# Designing a minibinder against a Vibrio DUF4116 domain-containing protein

The target was a DUF4116 domain-containing protein from Vibrio, or possibly one domain of it.

Target sequence: MYRILPKCLLNQWHYEKLIKLNGVFLKWIPQEMKNYDLCFDALSSDGTLLKYVPNELIDKPMCYEALCRNNNARACVPDSLWDAHCERIIAKKLNGYHCSYI

Starting minibinder: SEEEEEARRLFARMILNIMRLSLERADRLGRRSRRAARAAKRAFARFARELDEIIEAFEEEGEGIVVTYRRLIAAKRRLYARLRRIEREDNQ

Co-folded model of the target and the binder:
């Protein structure tokens, strides 16, 4: 036994720090280590990061958050979760409403 | 190909190792100084953009495995240098 290989085991603390630094790091986190809160926090950086969220975790609150953050997230929202509220979010942003009303 | 798939696993492990070591250093710096915390955040944002460019070139544009590996090493060195510079400035 010559040398123990370095353990490159990131824990929850590391993943939380990565996402606080920049949500884009979500794409580099192993799929099995992505939990709901971590994914939701990542969307604050960019709503289009929804495409890196495991499908089983995607729910309507995440879709609404993603759309609020970036209209381009509409391409990432599963059809089954698209509803009238998604439409209202997009309509407000496309019509130039100031976010200060909301 | 199997060679490309093995390379993807290697690159993922490299990136995660860089992040682990760099985050621990950045956290220590940020606990000492809000200015250092902000500078570390900017250094990581640059690293994230560099990673996207490197991996996109490999996956979408067909850049070779050896070149990609060398670019990841260079990105690691730039991140470490930025963190060392932040540490030196904070110690003054």
């Amino acid at each position: 036994m010559y040398r123990i290989l370095p353990k490159c085991l990131l824990n929850q603390w590391h993943y939380e720090k990565l996402i606080k630094l920049n949500g884009v790091f979500l794409k580099w986190i192993p799929q099995e280590m992505k939990n709901y809160d971590l994914c939701f926090d990542a969307l604050s950086s960019d709503g289009t990061l929804l495409k890196y969220v495991p499908n089983e975790l995607i729910d309507k609150p995440m879709c609404y958050e993603a759309l609020c953050r970036n209209n381009n997230a509409r391409a990432c929202v599963p059809d089954s979760l698209w509803d009238a509220h998604c439409e209202r979010i997009i309509a407000k942003k496309l019509n130039g409403y100031h976010c200060s009303y909301i | 190909s199997e060679e490309e798939e093995e390379a993807r696993r290697l690159f993922a492990r490299m990136i995660l190792n860089i992040m682990r070591l760099s985050l621990e250093r950045a956290d220590r710096l940020g606990r000492r100084s809000r200015r250092a915390a902000r500078a570390a955040k900017r250094a990581f944002a640059r690293f994230a953009r560099e990673l996207d460019e490197i991996i996109e070139a490999f996956e979408e544009e067909g850049e070779g495995i050896v070149v990609t590996y060398r670019r990841l090493i260079a990105a690691k060195r730039r991140l470490y240098a930025r963190l060392r510079r932040i540490e030196r400035e904070d110690n003054q």

All structures and binding effects here are model predictions, and experiments might show otherwise.

## Binder helices 1 and 2

The first variant combined L23Y in binder helix 1 with A45Q in helix 2, and was predicted to bind worse than the starting design. Both mutations introduced larger side chains capable of hydrogen bonding. Neither design could be placed reliably on the target, so no contacts were available to explain the difference. The starting design remained the parent, the best design so far and the one on which the next mutations were made.

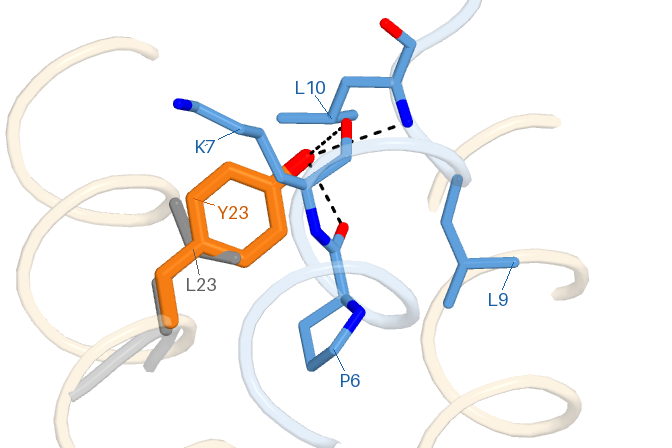
L23Y near target P6, K7, L9 and L10, with the old binder overlaid on the new pose and the old side chain in gray, the new one in orange and target residues in blue. Each close-up shows one of several predicted models, with close polar atoms joined by dashes; the text counts only contacts that most of the models share.

With K41E and L51I, both in helix 2, predicted affinity fell. One mutation reversed a charge, and the other moved a hydrophobic side chain's branch closer to the backbone. The binding mode stayed uncertain.

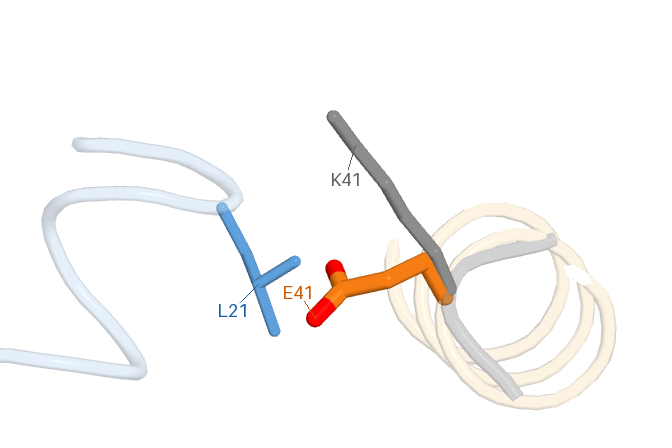
K41E and target L21, with the old binder overlaid on the new pose.

Pairing L23F with F47L was predicted to be deleterious. This moved an aromatic ring from helix 2 to helix 1 while keeping both positions hydrophobic, and it yielded no dependable pose.

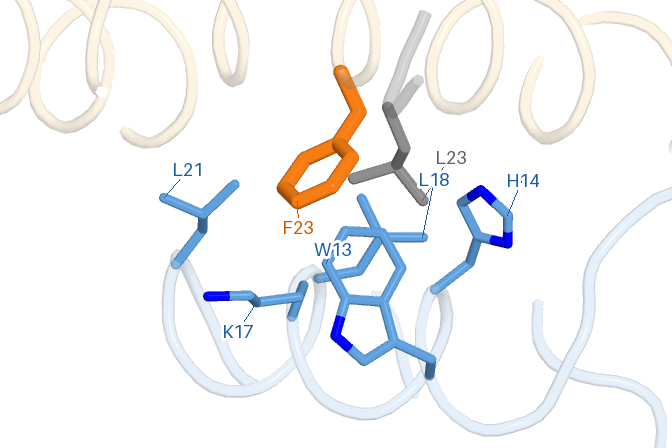
L23F with target W13, H14, K17, L18 and L21.

M19W and K41Q together were predicted to weaken binding. A flexible methionine in helix 1 became a bulky, rigid tryptophan, and helix 2 lost a positive charge. There was again no trustworthy interface in which to judge either change.

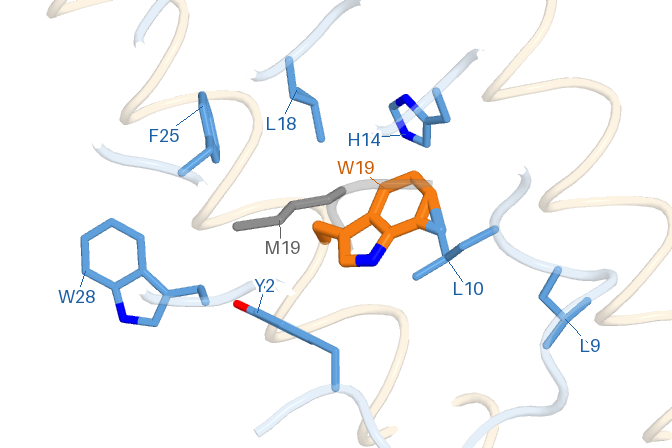
M19W among target Y2, L9, L10, H14, L18, F25 and W28.

The next variant carried L23F with I55T and was predicted to bind worse. Threonine made helix 2 more polar at position 55, and the complex remained unresolved. L23F had now appeared with two different partners, but never alone, so its own effect was unknown.

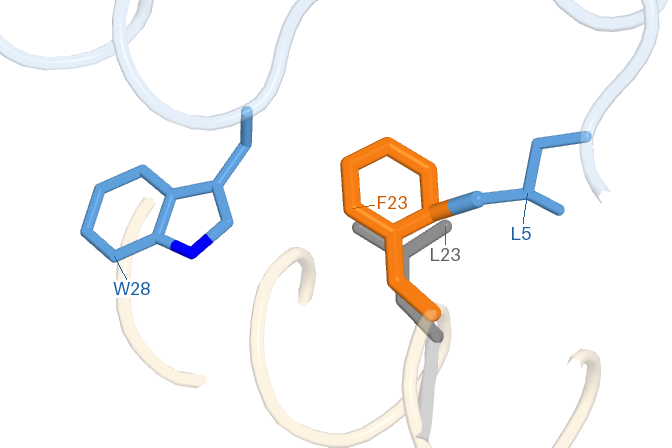
L23F near target L5 and W28, with the old binder superimposed on the new pose.

## Along helix 1 and across to helix 2

Predicted affinity fell with M19R and E24I. These helix 1 mutations put a charge at a hydrophobic position and a hydrophobic side chain at a charged one. The binder still had no well-defined place on the target.

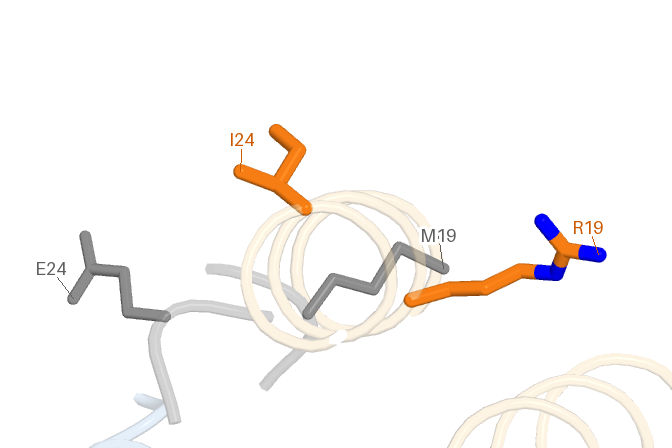
M19R and E24I, with the old binder overlaid on the new pose and no target residue close enough to draw.

L16K combined with A45Q was predicted to be damaging. Lysine kept a long side chain at helix 1 position 16 while adding a charge, and glutamine enlarged position 45. The pose was too uncertain to suggest a cause.

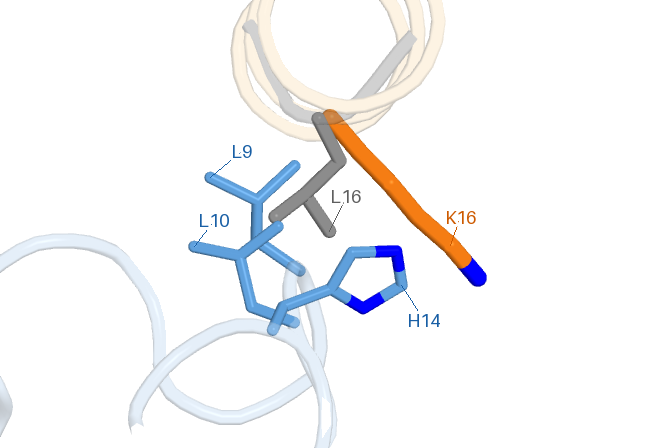
L16K near target L9, L10 and H14, with the old binder superimposed on the new pose.

A variant with I15H and K41Y was also predicted to weaken binding. It placed a polar aromatic ring on each helix, and no convincing docking arrangement emerged.

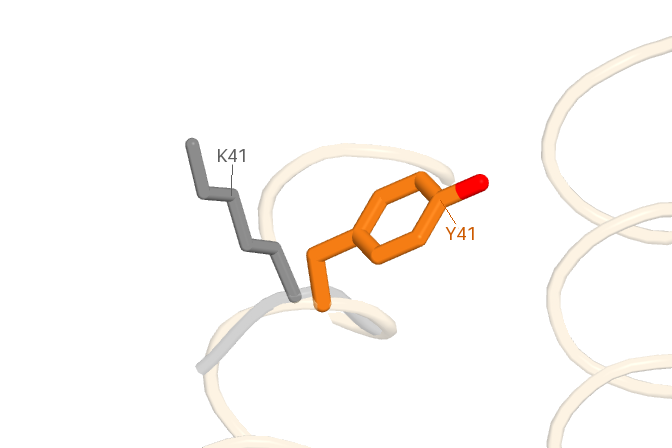
K41Y, with the old binder overlaid on the new pose and no target residue near enough to show.

E6R and F44V lowered predicted affinity. The first reversed a charge near the start of helix 1, and the second replaced a large ring in helix 2 with a small branched side chain. Without a reliable complex, the loss could not be traced to either.

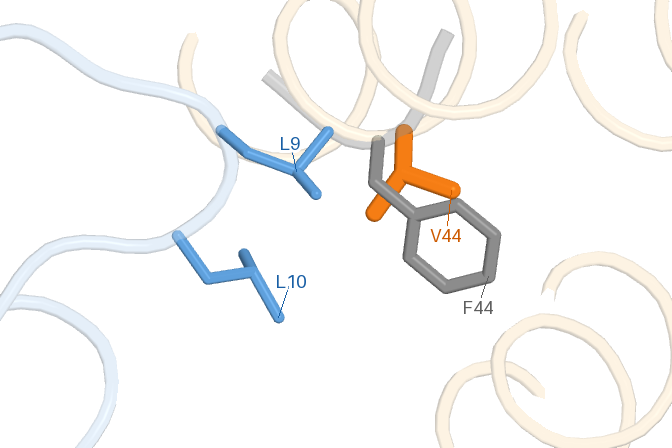
F44V near target L9 and L10, with the old binder superimposed on the new pose.

With A12K and L16A, one turn apart in helix 1, predicted affinity rose sharply. The binder now adopted a well-defined pose. Its K12 lay against Y2 and P6 in the target's N-terminal loop, while its A16 nestled against target L9 and L10.

Lysine has a long hydrocarbon stem that can rest on tyrosine and proline rings while its charged tip stays exposed. Alanine may have let the helix approach the target's leucines more closely than the bulkier L16 had allowed. The mutations arrived together, so neither could be credited separately. Both were carried forward in the new parent.

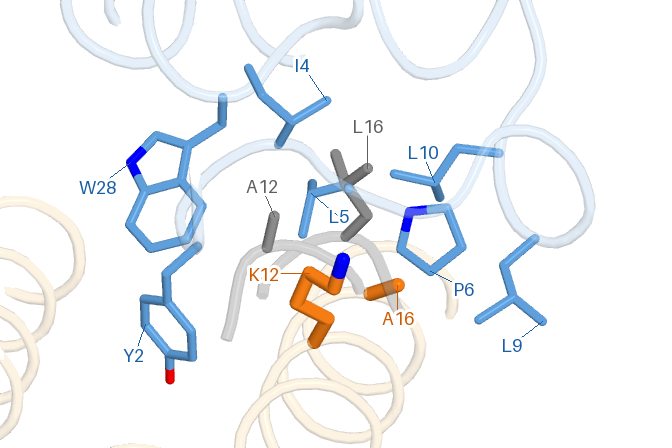
L16A and A12K with target Y2, I4, L5, P6, L9, L10 and W28.

## The hydrophobic center and its borders

L23I and L51I were predicted to weaken binding greatly. In the parent, binder L23 rested against target H14, K17 and L18. I23 kept K17 and L18 but touched W13 instead of H14, which now accepted or donated a hydrogen bond with binder E24. Binder position 51 met target W28 with either side chain, while binder M19 lost its contact with target L5.

Isoleucine has the same composition as leucine, but it branches closer to the backbone and fits a helix less comfortably. That difference may have shifted the packing enough to outweigh the new hydrogen bond. The parent was kept.

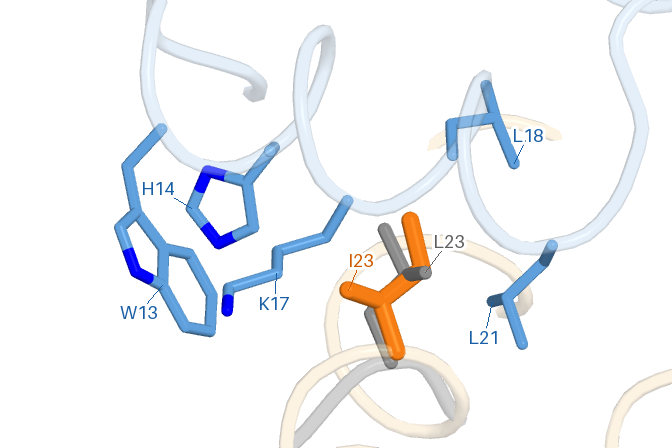
L23I beside target W13, H14, K17, L18 and L21.

The combination of R8M and D52E was predicted to be strongly deleterious. Binder R8 in helix 1 had leaned on target Y2, whereas M8 made no persistent contact. In helix 2, D52 had formed salt bridges with target R3 and K27, and E52 retained only the one to K27. Farther away, binder L23 gained contact with target L21 as binder F44 lost target L18. Looser attachment at the neighboring target residues Y2 and R3 was a plausible cause, and either mutation could have contributed.

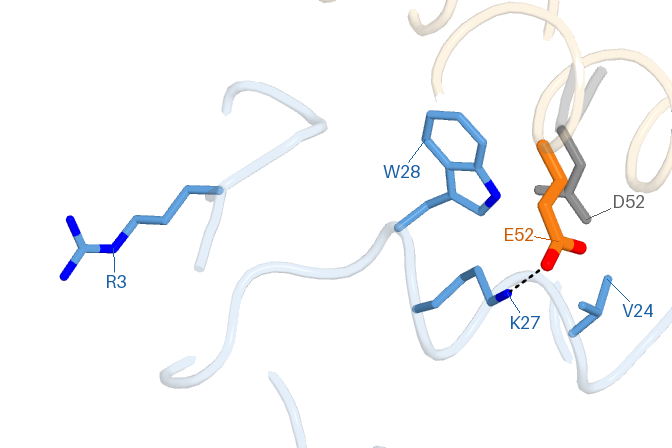
D52E with target R3, V24, K27 and W28.

A16Q together with E59P caused a steep fall in predicted affinity. Binder A16 had sat against target L9 and L10, and E59 against target Y2, but the variant no longer had a reliable pose. Glutamine may have been too large for position 16, consistent with the uncertain poses of the earlier leucine and lysine designs. Proline offered a second explanation, since it lacks a backbone NH and could have disrupted helix 2.

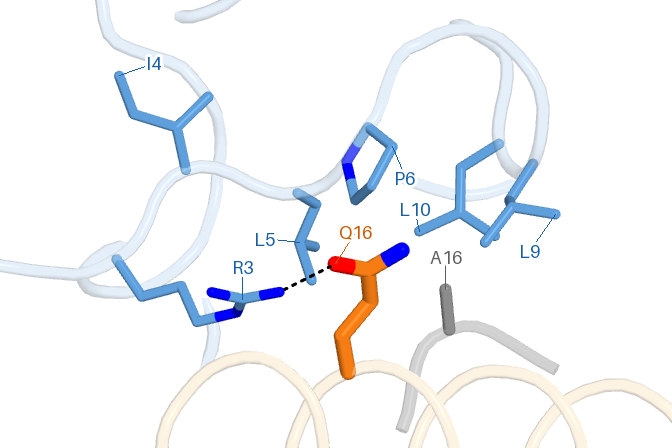
A16Q with target R3, I4, L5, P6, L9 and L10.

## Around the target's N-terminal loop

F11Y and E56D were predicted to strengthen binding. Binder F11 in helix 1 had packed against target Y2, while Y11 only grazed it. In helix 2, E56 had made no lasting target contact, but D56 formed a hydrogen bond to Y2 and a salt bridge with R3. Binder K12 also gained hydrogen bonds to the backbone of target Y2 and I4.

The shorter aspartate probably held its carboxylate in a better position for this loop, whose exposed backbone also offered partners for a lysine. The new polar contacts made E56D the more obvious candidate, although F11Y could have helped by making room. The variant became the parent with both mutations.

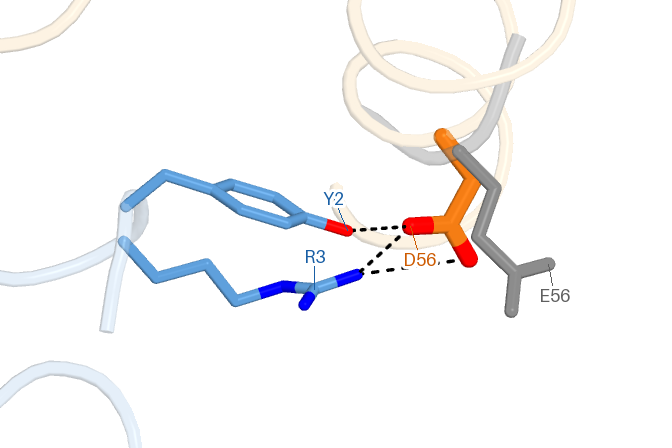
E56D with target Y2 and R3.

Adding K41R and D52E to this parent was predicted to be severely damaging. Binder R41 contacted target L21 just as K41 had. E52 kept the salt bridges to target R3 and K27 and also packed against R3, while binder E24 lost contact with target W13. These modest changes did not explain so large a drop. They also showed that a broken R3 salt bridge could not be a general explanation for the poor predictions with D52E.

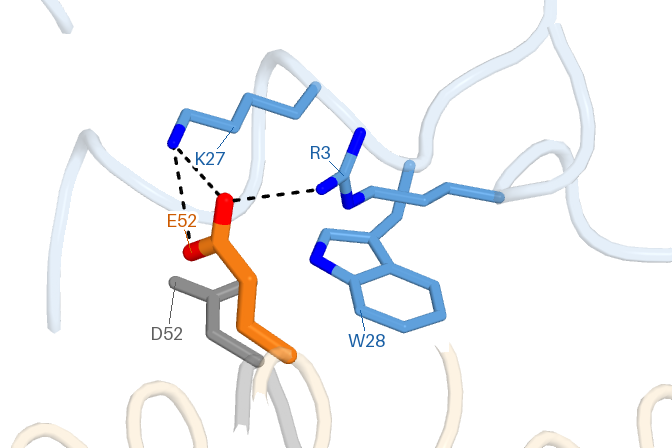
D52E beside target R3, K27 and W28.

The variant with R13H and F58L was predicted to bind worse. Binder R13 had lain against target L9, and H13 reached both L9 and P6. Position 58 in helix 2 made no consistent target contact with either side chain.

The clearer change was at binder K12, which lost its hydrogen bonds to the backbone of target Y2 and I4, along with its packing against I4. It bonded to the backbone of target M1 instead, and binder I55 gained contact with target R3. This suggested that the loop sat differently against the binder, and that the added contacts did not make up for those lost. The parent stayed unchanged.

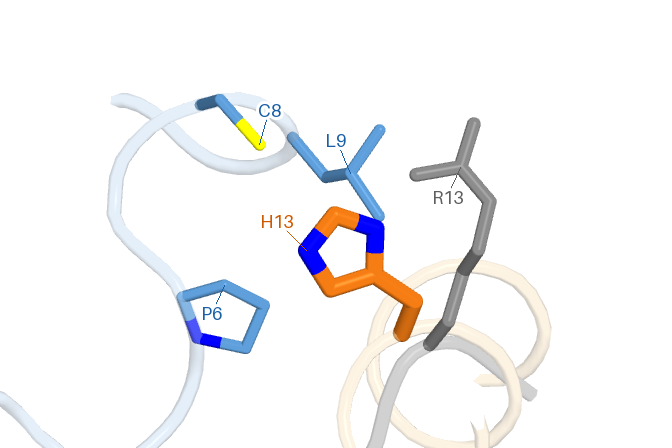
R13H with target P6, C8 and L9.

## Helix 2 and the target surface from N22 to W28

A45S and G64S were predicted to be beneficial. Binder A45 had only brushed N22, a target loop residue, whereas S45 formed a hydrogen bond with it. Serine adds a hydroxyl with little extra bulk, which suits a nearby asparagine. Position 64, in a binder loop, had no stable target contact before or after. The new hydrogen bond was therefore the likelier source of the gain, though no variant separated the two mutations. Both passed into the new parent.

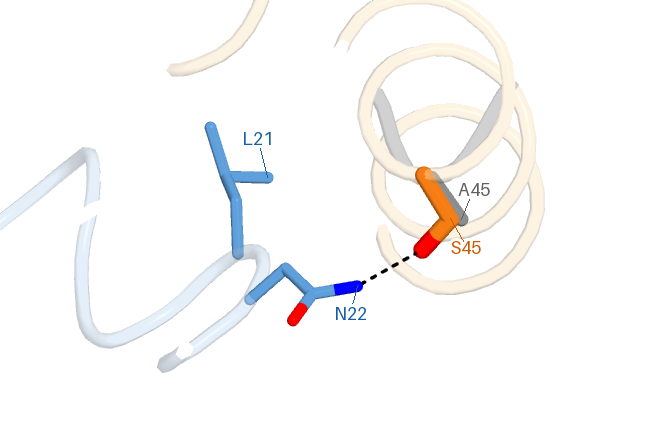
A45S with target L21 and N22.

With D52E and F58L, predicted affinity fell markedly. Binder E52 preserved the salt bridges to target R3 and K27 and additionally touched W28. Binder L58 reached target Y2, which F58 had not steadily contacted. Binder R8, Y11 and I55 also gained packing against target M1, Y2 and R3, respectively. However, the hydrogen bonds from binder K12 to the Y2 backbone and from binder D56 to Y2 disappeared, as did the contact between binder F47 and target F25.

Extra packing apparently could not replace these interactions. All three variants containing D52E had been predicted to bind much worse, each with a different partner mutation. Glutamate's additional methylene may have disturbed the spacing between helix 2 and the target even when the charges still paired, although D52E was never tested alone.

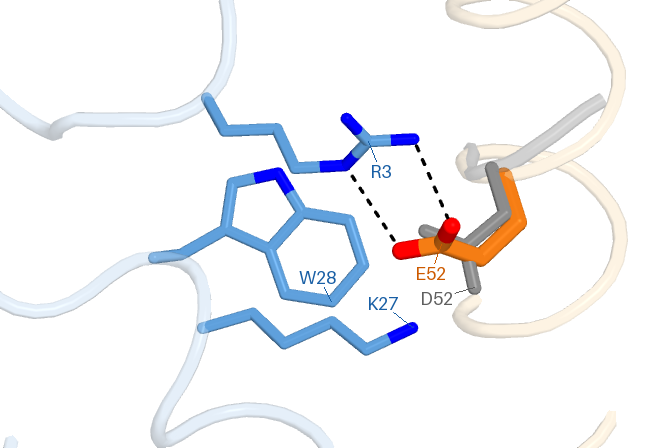
D52E against target R3, K27 and W28.

L23M and A48L were predicted to weaken binding drastically. In the parent, binder L23 met target H14, K17 and L18, and binder A48 sat against target F25. The variant lost its well-defined pose altogether. Leucine may have crowded F25 where only a methyl group had fitted, and flexible methionine may have filled the site at position 23 less well. Neither mutation was kept.

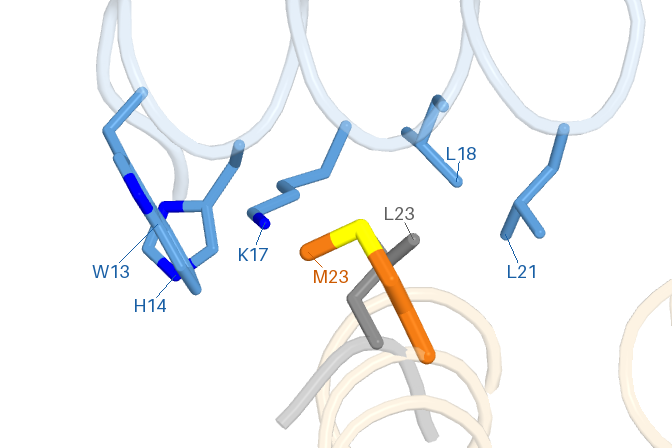
L23M with target W13, H14, K17, L18 and L21.

## The interface as a whole

The best design was the parent carrying F11Y, A12K, L16A, A45S, E56D and G64S. It had a confidently modelled interface and was predicted to bind far better than the starting design.

Final minibinder: SEEEEEARRLYKRMIANIMRLSLERADRLGRRSRRAARAAKRAFSRFARELDEIIDAFEEEGESIVVTYRRLIAAKRRLYARLRRIEREDNQ

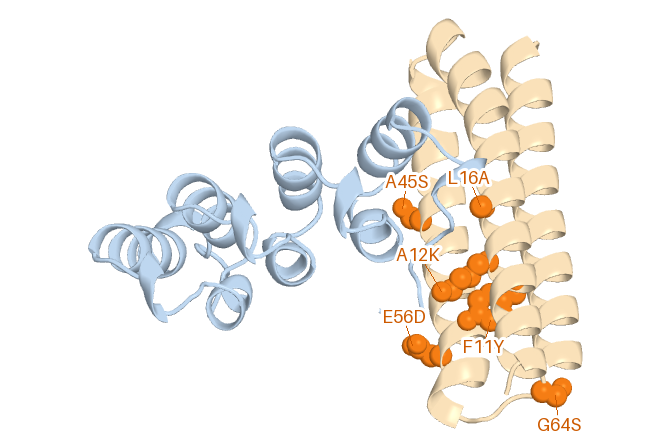
The whole final complex, with the target in pale blue, the binder in pale orange and side chains that differ from the start as orange spheres.

The predictions favored a closely fitted hydrophobic center built from both binder helices. Binder I15, M19, F44, F47, A48, L51 and I55 together covered target L5, L18, L21, F25 and W28, while binder L23 met target H14, K17 and L18. Alanine was favored at binder position 16, against target P6, L9 and L10, and at position 48, against F25.

Around that center, the predictions favored polar side chains of the right length. At the target's N-terminal loop, binder K12 bonded to the backbone of Y2 and I4, D56 engaged Y2 and R3, and E60 added a hydrogen bond to Y2. Binder D52 bridged target R3 and K27, D27 paired with target K17, and the small hydroxyl side chain of S45 reached target N22.

Because every variant changed two residues, the warnings about single positions remain inferences. The predictions argued against enlarging binder A16 or A48, replacing the leucines at 23 and 51, lengthening D52 to glutamate, or putting proline into helix 2. Above all, they favored preserving the close fit and the hydrogen bonds around target Y2 over simply adding contacts.